# Designing a nanobody against a Staphylococcus felis protein

Target, a ribosomal protein eL8/eL30/eS12/Gadd45 domain-containing protein: MNHQSFLNFLGIAMRAGKVKTGEAVILTELKKKQLKLVLIAKDASKNTQHQMINKCNTYQIPYRIVCDRFELGNALGKSARVNVGITDQGFAKKLISMIDE

Starting nanobody: QVQLVESGGGSVQPGGSLRLSCVVSGYGLSDYLIGWFRQVPGKGLEWVSGIRWEDGDTYYADSVKGRFTISQDNAKNTVYLQMNSLKPEDTAMYYCAALSDDDDFPSLYDYWGKGTQVTVSS

Computed backbone of the complex, before any changes:
Amino acid sequence: MNHQSFLNFLGIAMRAGKVKTGEAVILTELKKKQLKLVLIAKDASKNTQHQMINKCNTYQIPYRIVCDRFELGNALGKSARVNVGITDQGFAKKLISMIDE
Amino acid sequence: QVQLVESGGGSVQPGGSLRLSCVVSGYGLSDYLIGWFRQVPGKGLEWVSGIRWEDGDTYYADSVKGRFTISQDNAKNTVYLQMNSLKPEDTAMYYCAALSDDDDFPSLYDYWGKGTQVTVSS
């Protein structure tokens, strides 16, 4: 994966209004079936990763573990983000293809 | 309840080295990313490096990759930041922090030391 290209594209998704952040917001959007992808920071503990993965599996939403929380936050114009939700299928598919190559 | 005490700051010429120490005490340390931030007066905090207490996985900001190494000695409850090839732009107050996985930053569940000054100048 080209790290900088991925983060730049995530920033484009944010500017397009297709990104949600914050665990409570992401859980609400998962229940509403409004998320198409969840990104989880690599530097989160195993417990944190497992809890979010279980919820993504419950609502049948794909997830990827990528980047650290500061890389994700900076891409979104924020300081740090452990959990990031993508609300648009097109952006989600492109982000996944960049991660999976 | 986590307490962090930094030491090892000082003055050094460009190209020099320093090792910072952060002594960590408290419960539940396996739940935290222990790391370093730095701040130049009048600027915001900049992420530097972190280590997962539970498994020792390390993370670095791009600006310090290849020059700084974070490590831990669990017997001494200490995290080290070895800073090599120091540049004037590394001059800052360096803070040790224990970061929760809460999405809010700063978080009510994060803990911070008081800082140690690093000055890199001719």
């Amino acid at each position: 994966m080209n790290h900088q290209s991925f983060l730049n594209f995530l920033g484009i998704a944010m500017r397009a209004g297709k990104v949600k952040t914050g665990e409570a917001v992401i859980l609400t959007e998962l229940k509403k079936k409004q998320l198409k992808l969840v990104l989880i920071a690599k530097d989160a503990s195993k417990n944190t990763q497992h809890q979010m993965i279980n919820k993504c599996n419950t609502y049948q939403i794909p997830y990827r573990i990528v980047c650290d929380r500061f890389e994700l936050g900076n891409a979104l114009g924020k300081s740090a983000r452990v959990n990031v939700g993508i609300t648009d299928q097109g952006f989600a598919k492109k982000l996944i293809s960049m991660i999976d190559e | 309840q986590v307490q962090l005490v930094e030491s090892g700051g000082g003055s050094v010429q460009p190209g020099g080295s320093l090792r910072l120490s952060c002594v960590v005490s408290g419960y539940g340390l396996s739940d935290y990313l222990i790391g370093w931030f730095r701040q130049v007066p009048g600027k915001g905090l900049e992420w530097v490096s972190g280590i997962r207490w539970e498994d020792g996985d390390t993370y670095y900001a791009d600006s310090v990759k290849g020059r700084f190494t974070i490590s831990q000695d669990n017997a001494k409850n200490t995290v080290y930041l070895q800073m090599n090839s120091l540049k004037p732009e590394d001059t800052a107050m360096y803070y040790c922090a224990a970061l929760s996985d809460d999405d809010d930053f700063p978080s009510l569940y994060d803990y911070w030391g008081k800082g140690t000054q690093v000055t890199v100048s001719s």

The site includes the target's loop from Lys42 to Ser45, helical residues such as Lys46, Arg69 and Phe70, and the stretch from Ala80 to Asn83. Numbering is sequential along each chain, with no antibody scheme. All structures here are computed, and the outcomes are judged from them rather than measured.

## Design 1

Q: Does predicted binding fall after changing the binder's aspartate 101 to glutamate and phenylalanine 105 to isoleucine?

A: Yes, sharply. In CDR3, Asp101 hydrogen-bonds to target Ser45 and Thr48 and forms a salt bridge with Arg69, while Phe105 rests against target Phe70. The variant cannot be placed reliably. A longer acid may overshoot this polar network, but either replacement could be responsible.

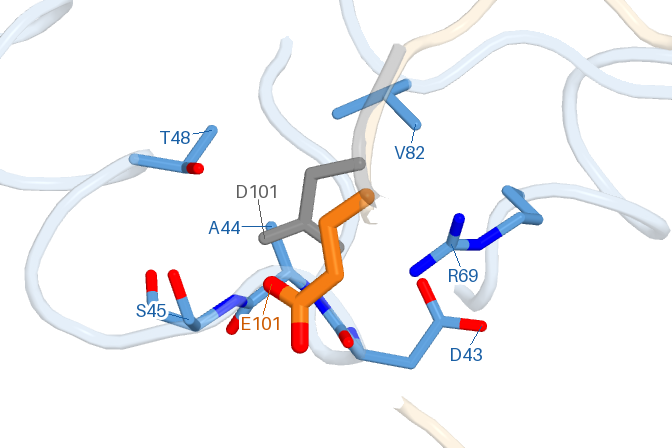
Aspartate 101 to glutamate, overlaid on the earlier pose near target Ser45, Thr48 and Arg69, with the old side chain gray, the new orange and the target blue. Only one of the repeated predictions is pictured each time, with dashes for its possible hydrogen bonds; a bond that most other predictions lack is treated as absent in the text.

## Design 2

Q: Do glutamate 54 to aspartate and leucine 99 to phenylalanine tighten or loosen the modelled complex?

A: They tighten it, and this becomes the running best. Phe99 lies against target Phe70 as leucine does, and Asp54 in CDR2 only grazes target Ser45. Elsewhere, binder Asp57 gains a salt bridge to target Lys46. Neither replacement can be credited alone.

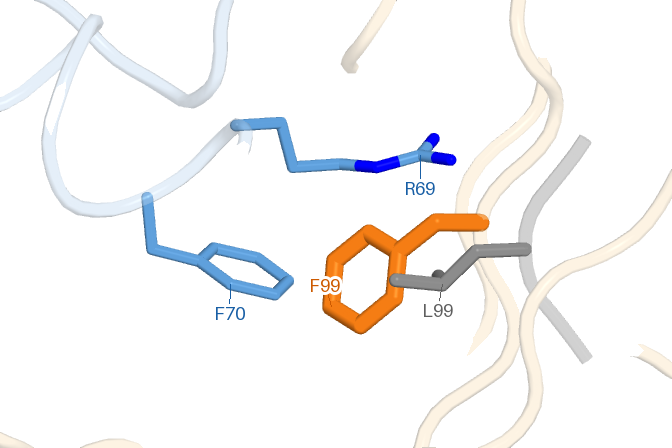
Leucine 99 to phenylalanine, beside target Arg69 and Phe70.

## Design 3

Q: Is phenylalanine 99 to leucine predicted to gain affinity?

A: Yes, predicted affinity improves. Leu99 still meets target Phe70, so an aromatic ring seems unnecessary. Binder Asp103 gains hydrogen bonds to target Glu23 and Arg81, although the binder's Asp57 salt bridge goes. This new running best differs from the start only by Asp54, whose marginal contact does not explain its benefit.

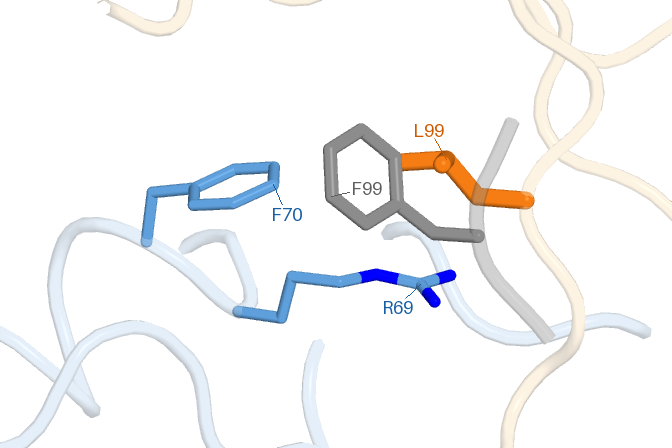
Phenylalanine 99 to leucine, beside target Arg69 and Phe70.

## Design 4

Q: With serine 100 to proline, is binding expected to be weaker or stronger than in the running best?

A: Much weaker, most likely. The Ser100 backbone hydrogen-bonds to target Arg69, and the variant has no dependable pose. Proline restricts backbone angles and may distort this part of CDR3.

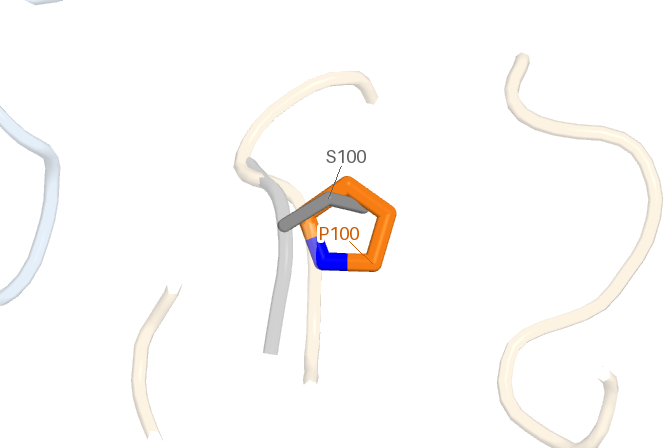
Serine 100 to proline, with no target residue near enough to draw.

## Design 5

Q: How do aspartate 102 to glutamate and phenylalanine 105 to leucine affect the modelled bound state?

A: They destabilise it. Asp102 only brushes target Val82, whereas the longer Glu102 approaches target Glu23, probably causing repulsion. Leu105 also loses the packing and backbone hydrogen bond that Phe105 makes with target Ser79. Either change could contribute.

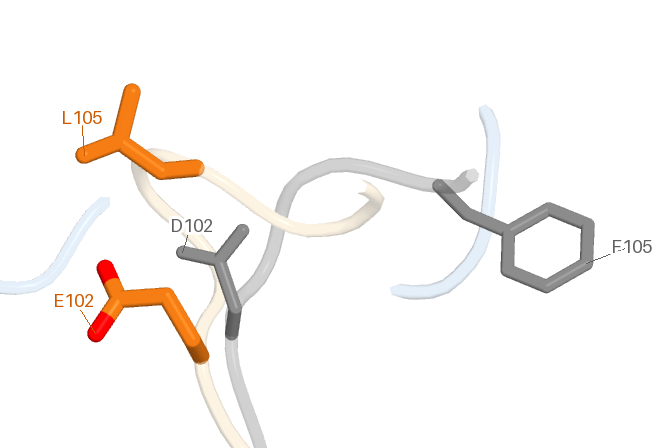
Aspartate 102 to glutamate and phenylalanine 105 to leucine, with the old binder overlaid on the new pose and no target residue near enough to draw.

## Design 6

Q: Do aspartate 31 to arginine and arginine 52 to aspartate make predicted binding less effective?

A: Yes, far less effective. Asp31 in CDR1 scarcely reaches target Ser45, while Arg52 lies against target Asp43 and Ser45 and hydrogen-bonds to the Asp43 backbone. No reliable complex emerges, so contacts cannot show which charge reversal matters.

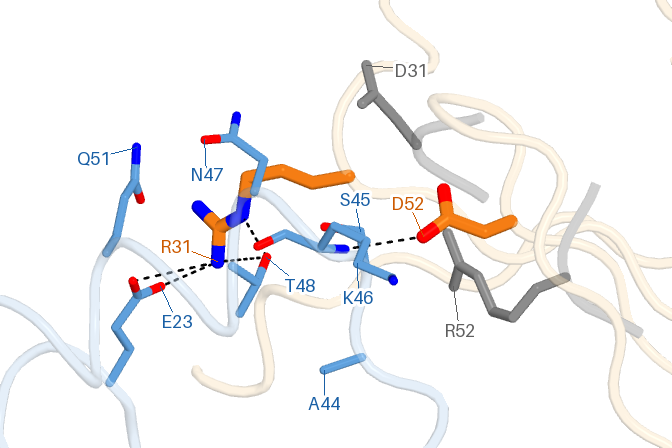
Aspartate 31 to arginine and arginine 52 to aspartate, near target Ser45, Lys46 and Thr48.

## Design 7

Q: After arginine 52 to tyrosine and tyrosine 59 to asparagine, does predicted binding go down?

A: Yes, a long way. The original CDR2 pair hydrogen-bonds to the target backbone at Asp43 and Lys42, and the variant's placement is uncertain. The new side chains may fail to reach that loop, though their effects cannot be separated.

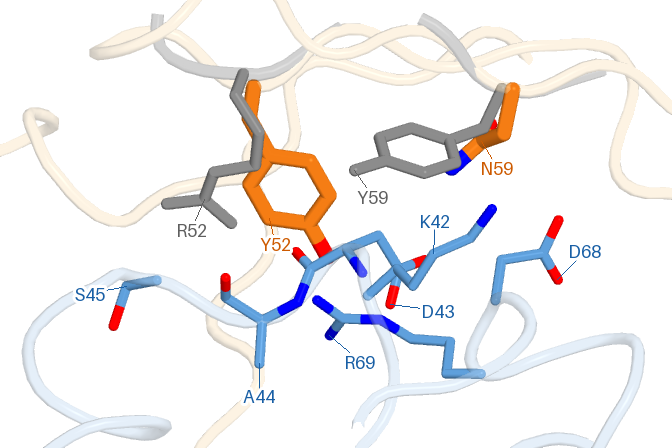
Arginine 52 to tyrosine and tyrosine 59 to asparagine, overlaid on the earlier pose near target Lys42, Asp43 and Ser45.

## Design 8

Q: In the model, do arginine 52 to glutamate and tyrosine 59 to arginine tighten or loosen the complex?

A: They tighten it greatly, and both enter the running best. The pose shifts. Whereas Arg52 sits near the like charge of target Arg69, Glu52 lies against target Ser45 and Lys46 and hydrogen-bonds to the latter's backbone. Arg59 keeps tyrosine's bond to the target Lys42 backbone and adds bonds to the Ala44 backbone and Gln49. Less repulsion and arginine's multiple hydrogen-bond donors plausibly help, but the credit belongs to the pair.

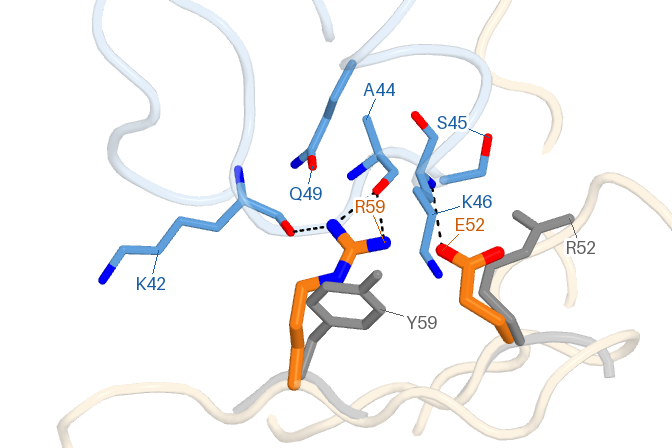
Arginine 52 to glutamate and tyrosine 59 to arginine, with the old binder overlaid on the new pose, near target Lys42, Ala44, Lys46 and Gln49.

## Design 9

Q: Does leucine 33 to lysine bring a gain in predicted affinity?

A: No, it reduces it. Leu33 in CDR1 nestles against target Asp43 and Ser45. Lysine adds a hydrogen bond to the Asp43 backbone but brings positive charge near target Arg69, and binder Asp57 loses the salt bridge to target Lys46 that it has in the running best. These costs seem to outweigh the new bond.

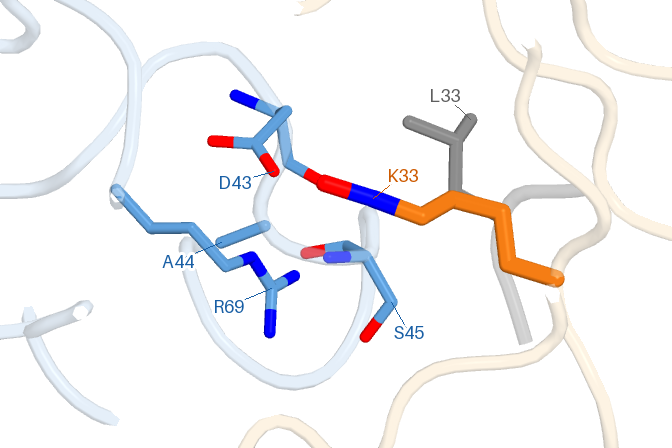
Leucine 33 to lysine, near target Asp43, Ser45 and Arg69.

## Design 10

Q: Would aspartate 57 to alanine with arginine 59 to leucine weaken or strengthen predicted binding?

A: Weaken it greatly, most likely. Alanine cannot reproduce the Asp57 salt bridge to target Lys46, and leucine's side chain cannot hydrogen-bond to target Lys42, Ala44 or Gln49. The variant finds no convincing pose, suggesting that this patch needs polar partners.

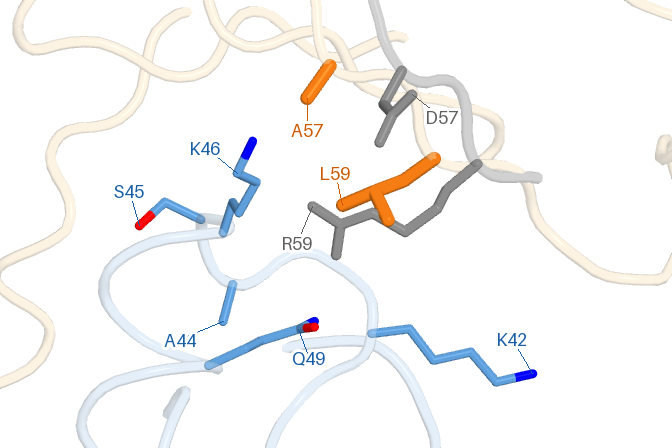
Aspartate 57 to alanine and arginine 59 to leucine, near target Lys42, Lys46 and Gln49.

## Design 11

Q: What does arginine 59 to asparagine do to the computed bound state?

A: It destabilises it severely. Asn59 keeps the hydrogen bond to the target Lys42 backbone but loses those to Ala44 and Gln49. This single replacement isolates arginine's value: polarity alone seems insufficient without its reach and charged tip.

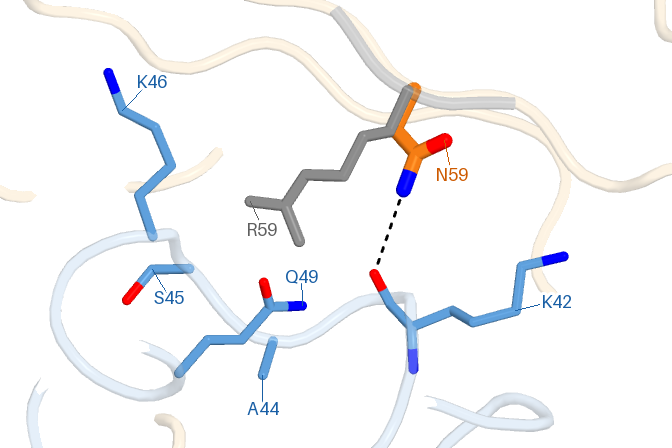
Arginine 59 to asparagine, near target Lys42, Ala44 and Gln49.

## Design 12

Q: Does aspartate 57 to proline render the binder less effective in the model?

A: Yes, much less. Proline still touches target Lys46 but cannot form the salt bridge, and binder Glu52 stops packing against that lysine. Both lost charge and a constrained CDR2 backbone may contribute.

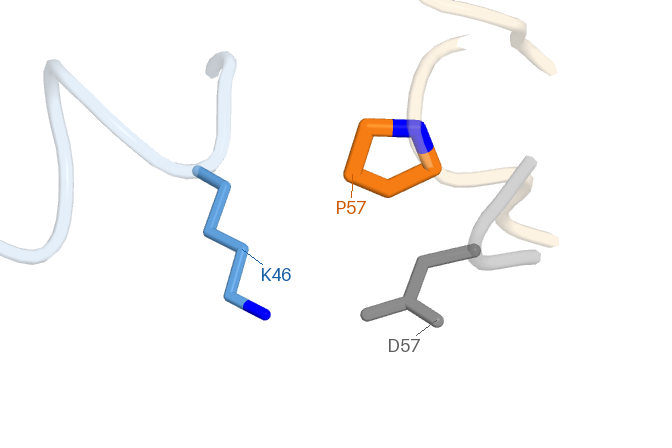
Aspartate 57 to proline, beside target Lys46.

## Design 13

Q: Does predicted binding drop after leucine 33 to tyrosine?

A: Yes, it drops. Tyr33 touches target Ala44 as well as leucine's partners Asp43 and Ser45. However, binder Asp31 and Glu52 lose contacts with target Ser45, and binder Leu99 no longer packs against target Phe70. The larger ring may unsettle the surrounding fit.

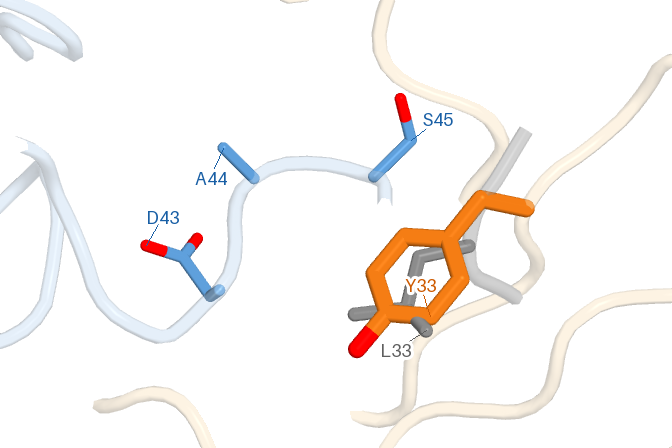
Leucine 33 to tyrosine, beside target Asp43, Ala44 and Ser45.

## Design 14

Q: Do leucine 33 to histidine and aspartate 101 to tyrosine tighten or loosen the computed complex?

A: They loosen it greatly, leaving no trustworthy pose. Tyrosine lacks the compact, charged group with which Asp101 links target Ser45, Thr48 and Arg69. That is a plausible cause, although histidine may also disturb the binder's packing against target Asp43 and Ser45.

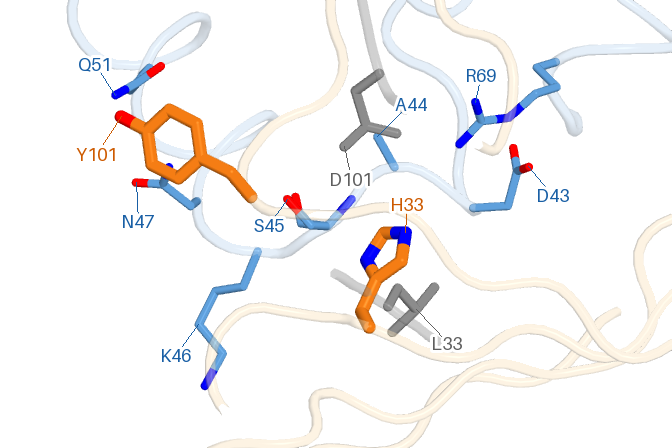
Leucine 33 to histidine and aspartate 101 to tyrosine, overlaid on the earlier pose near target Asp43, Ser45 and Arg69.

## Design 15

Q: Do aspartate 55 to tyrosine and aspartate 103 to glutamate raise predicted affinity?

A: No, they reduce it steeply. Asp55 pairs with target Lys46, and Asp103 hydrogen-bonds to the target backbone at Val82 and Asn83. The variant cannot be positioned with confidence. Removing one acid or lengthening the other could account for this.

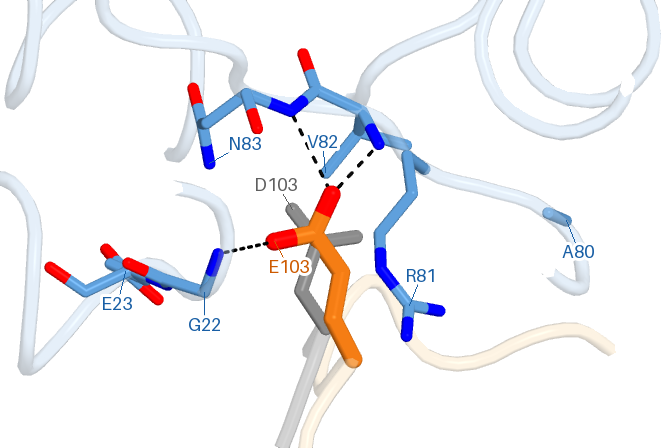
Aspartate 103 to glutamate, near target Arg81, Val82 and Asn83.

## Design 16

Q: With aspartate 57 to glutamate and arginine 59 to tyrosine, is expected binding weaker or stronger than in the running best?

A: Weaker, most likely. Glu57 keeps the salt bridge to target Lys46 but loses aspartate's packing there. Tyr59 merely skims that lysine and makes none of arginine's hydrogen bonds. Losing arginine probably contributes, given design 11, but glutamate's own effect is not isolated.

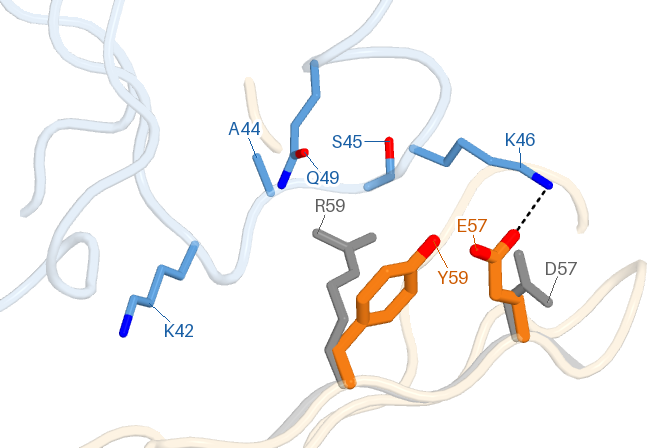
Aspartate 57 to glutamate and arginine 59 to tyrosine, near target Lys42, Lys46 and Gln49.

## What this target wants

The overall best is design 8: QVQLVESGGGSVQPGGSLRLSCVVSGYGLSDYLIGWFRQVPGKGLEWVSGIEWDDGDTRYADSVKGRFTISQDNAKNTVYLQMNSLKPEDTAMYYCAALSDDDDFPSLYDYWGKGTQVTVSS

It carries arginine 52 to glutamate, glutamate 54 to aspartate and tyrosine 59 to arginine, and is predicted to bind far better than the start, with a confidently modelled interface.

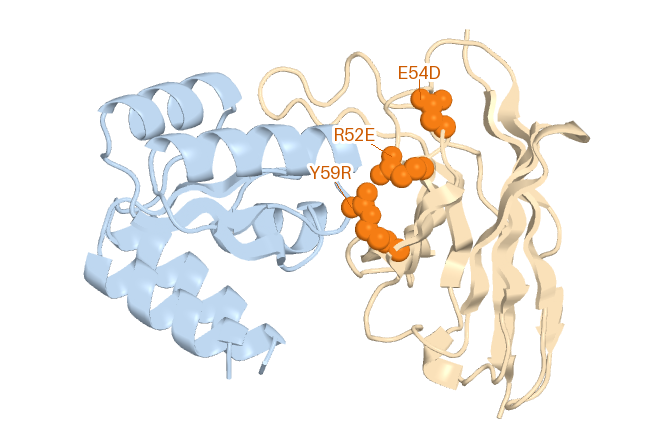
The final complex, with the target pale blue, the binder pale orange and side chains that differ from the start as orange spheres.

The predictions favor a CDR2 that surrounds target Lys46 with acids, namely Glu52, Asp55 and Asp57, together with Arg59 reaching target Lys42, Ala44 and Gln49. In CDR3 they favor keeping short acids, Asp101 for target Ser45, Thr48 and Arg69, and Asp103 for the target backbone at Val82 and Asn83, though neither is replaced alone. Leucine is preferred at binder positions 33 and 99, and the framework's Phe37, Leu45 and Trp112 give target Phe70 hydrophobic cover.

The predictions disfavor proline at binder positions 57 and 100, a bulky ring at 33 and giving up arginine at 59. They also suggest avoiding positive charge near target Arg69 and a longer acid near target Glu23.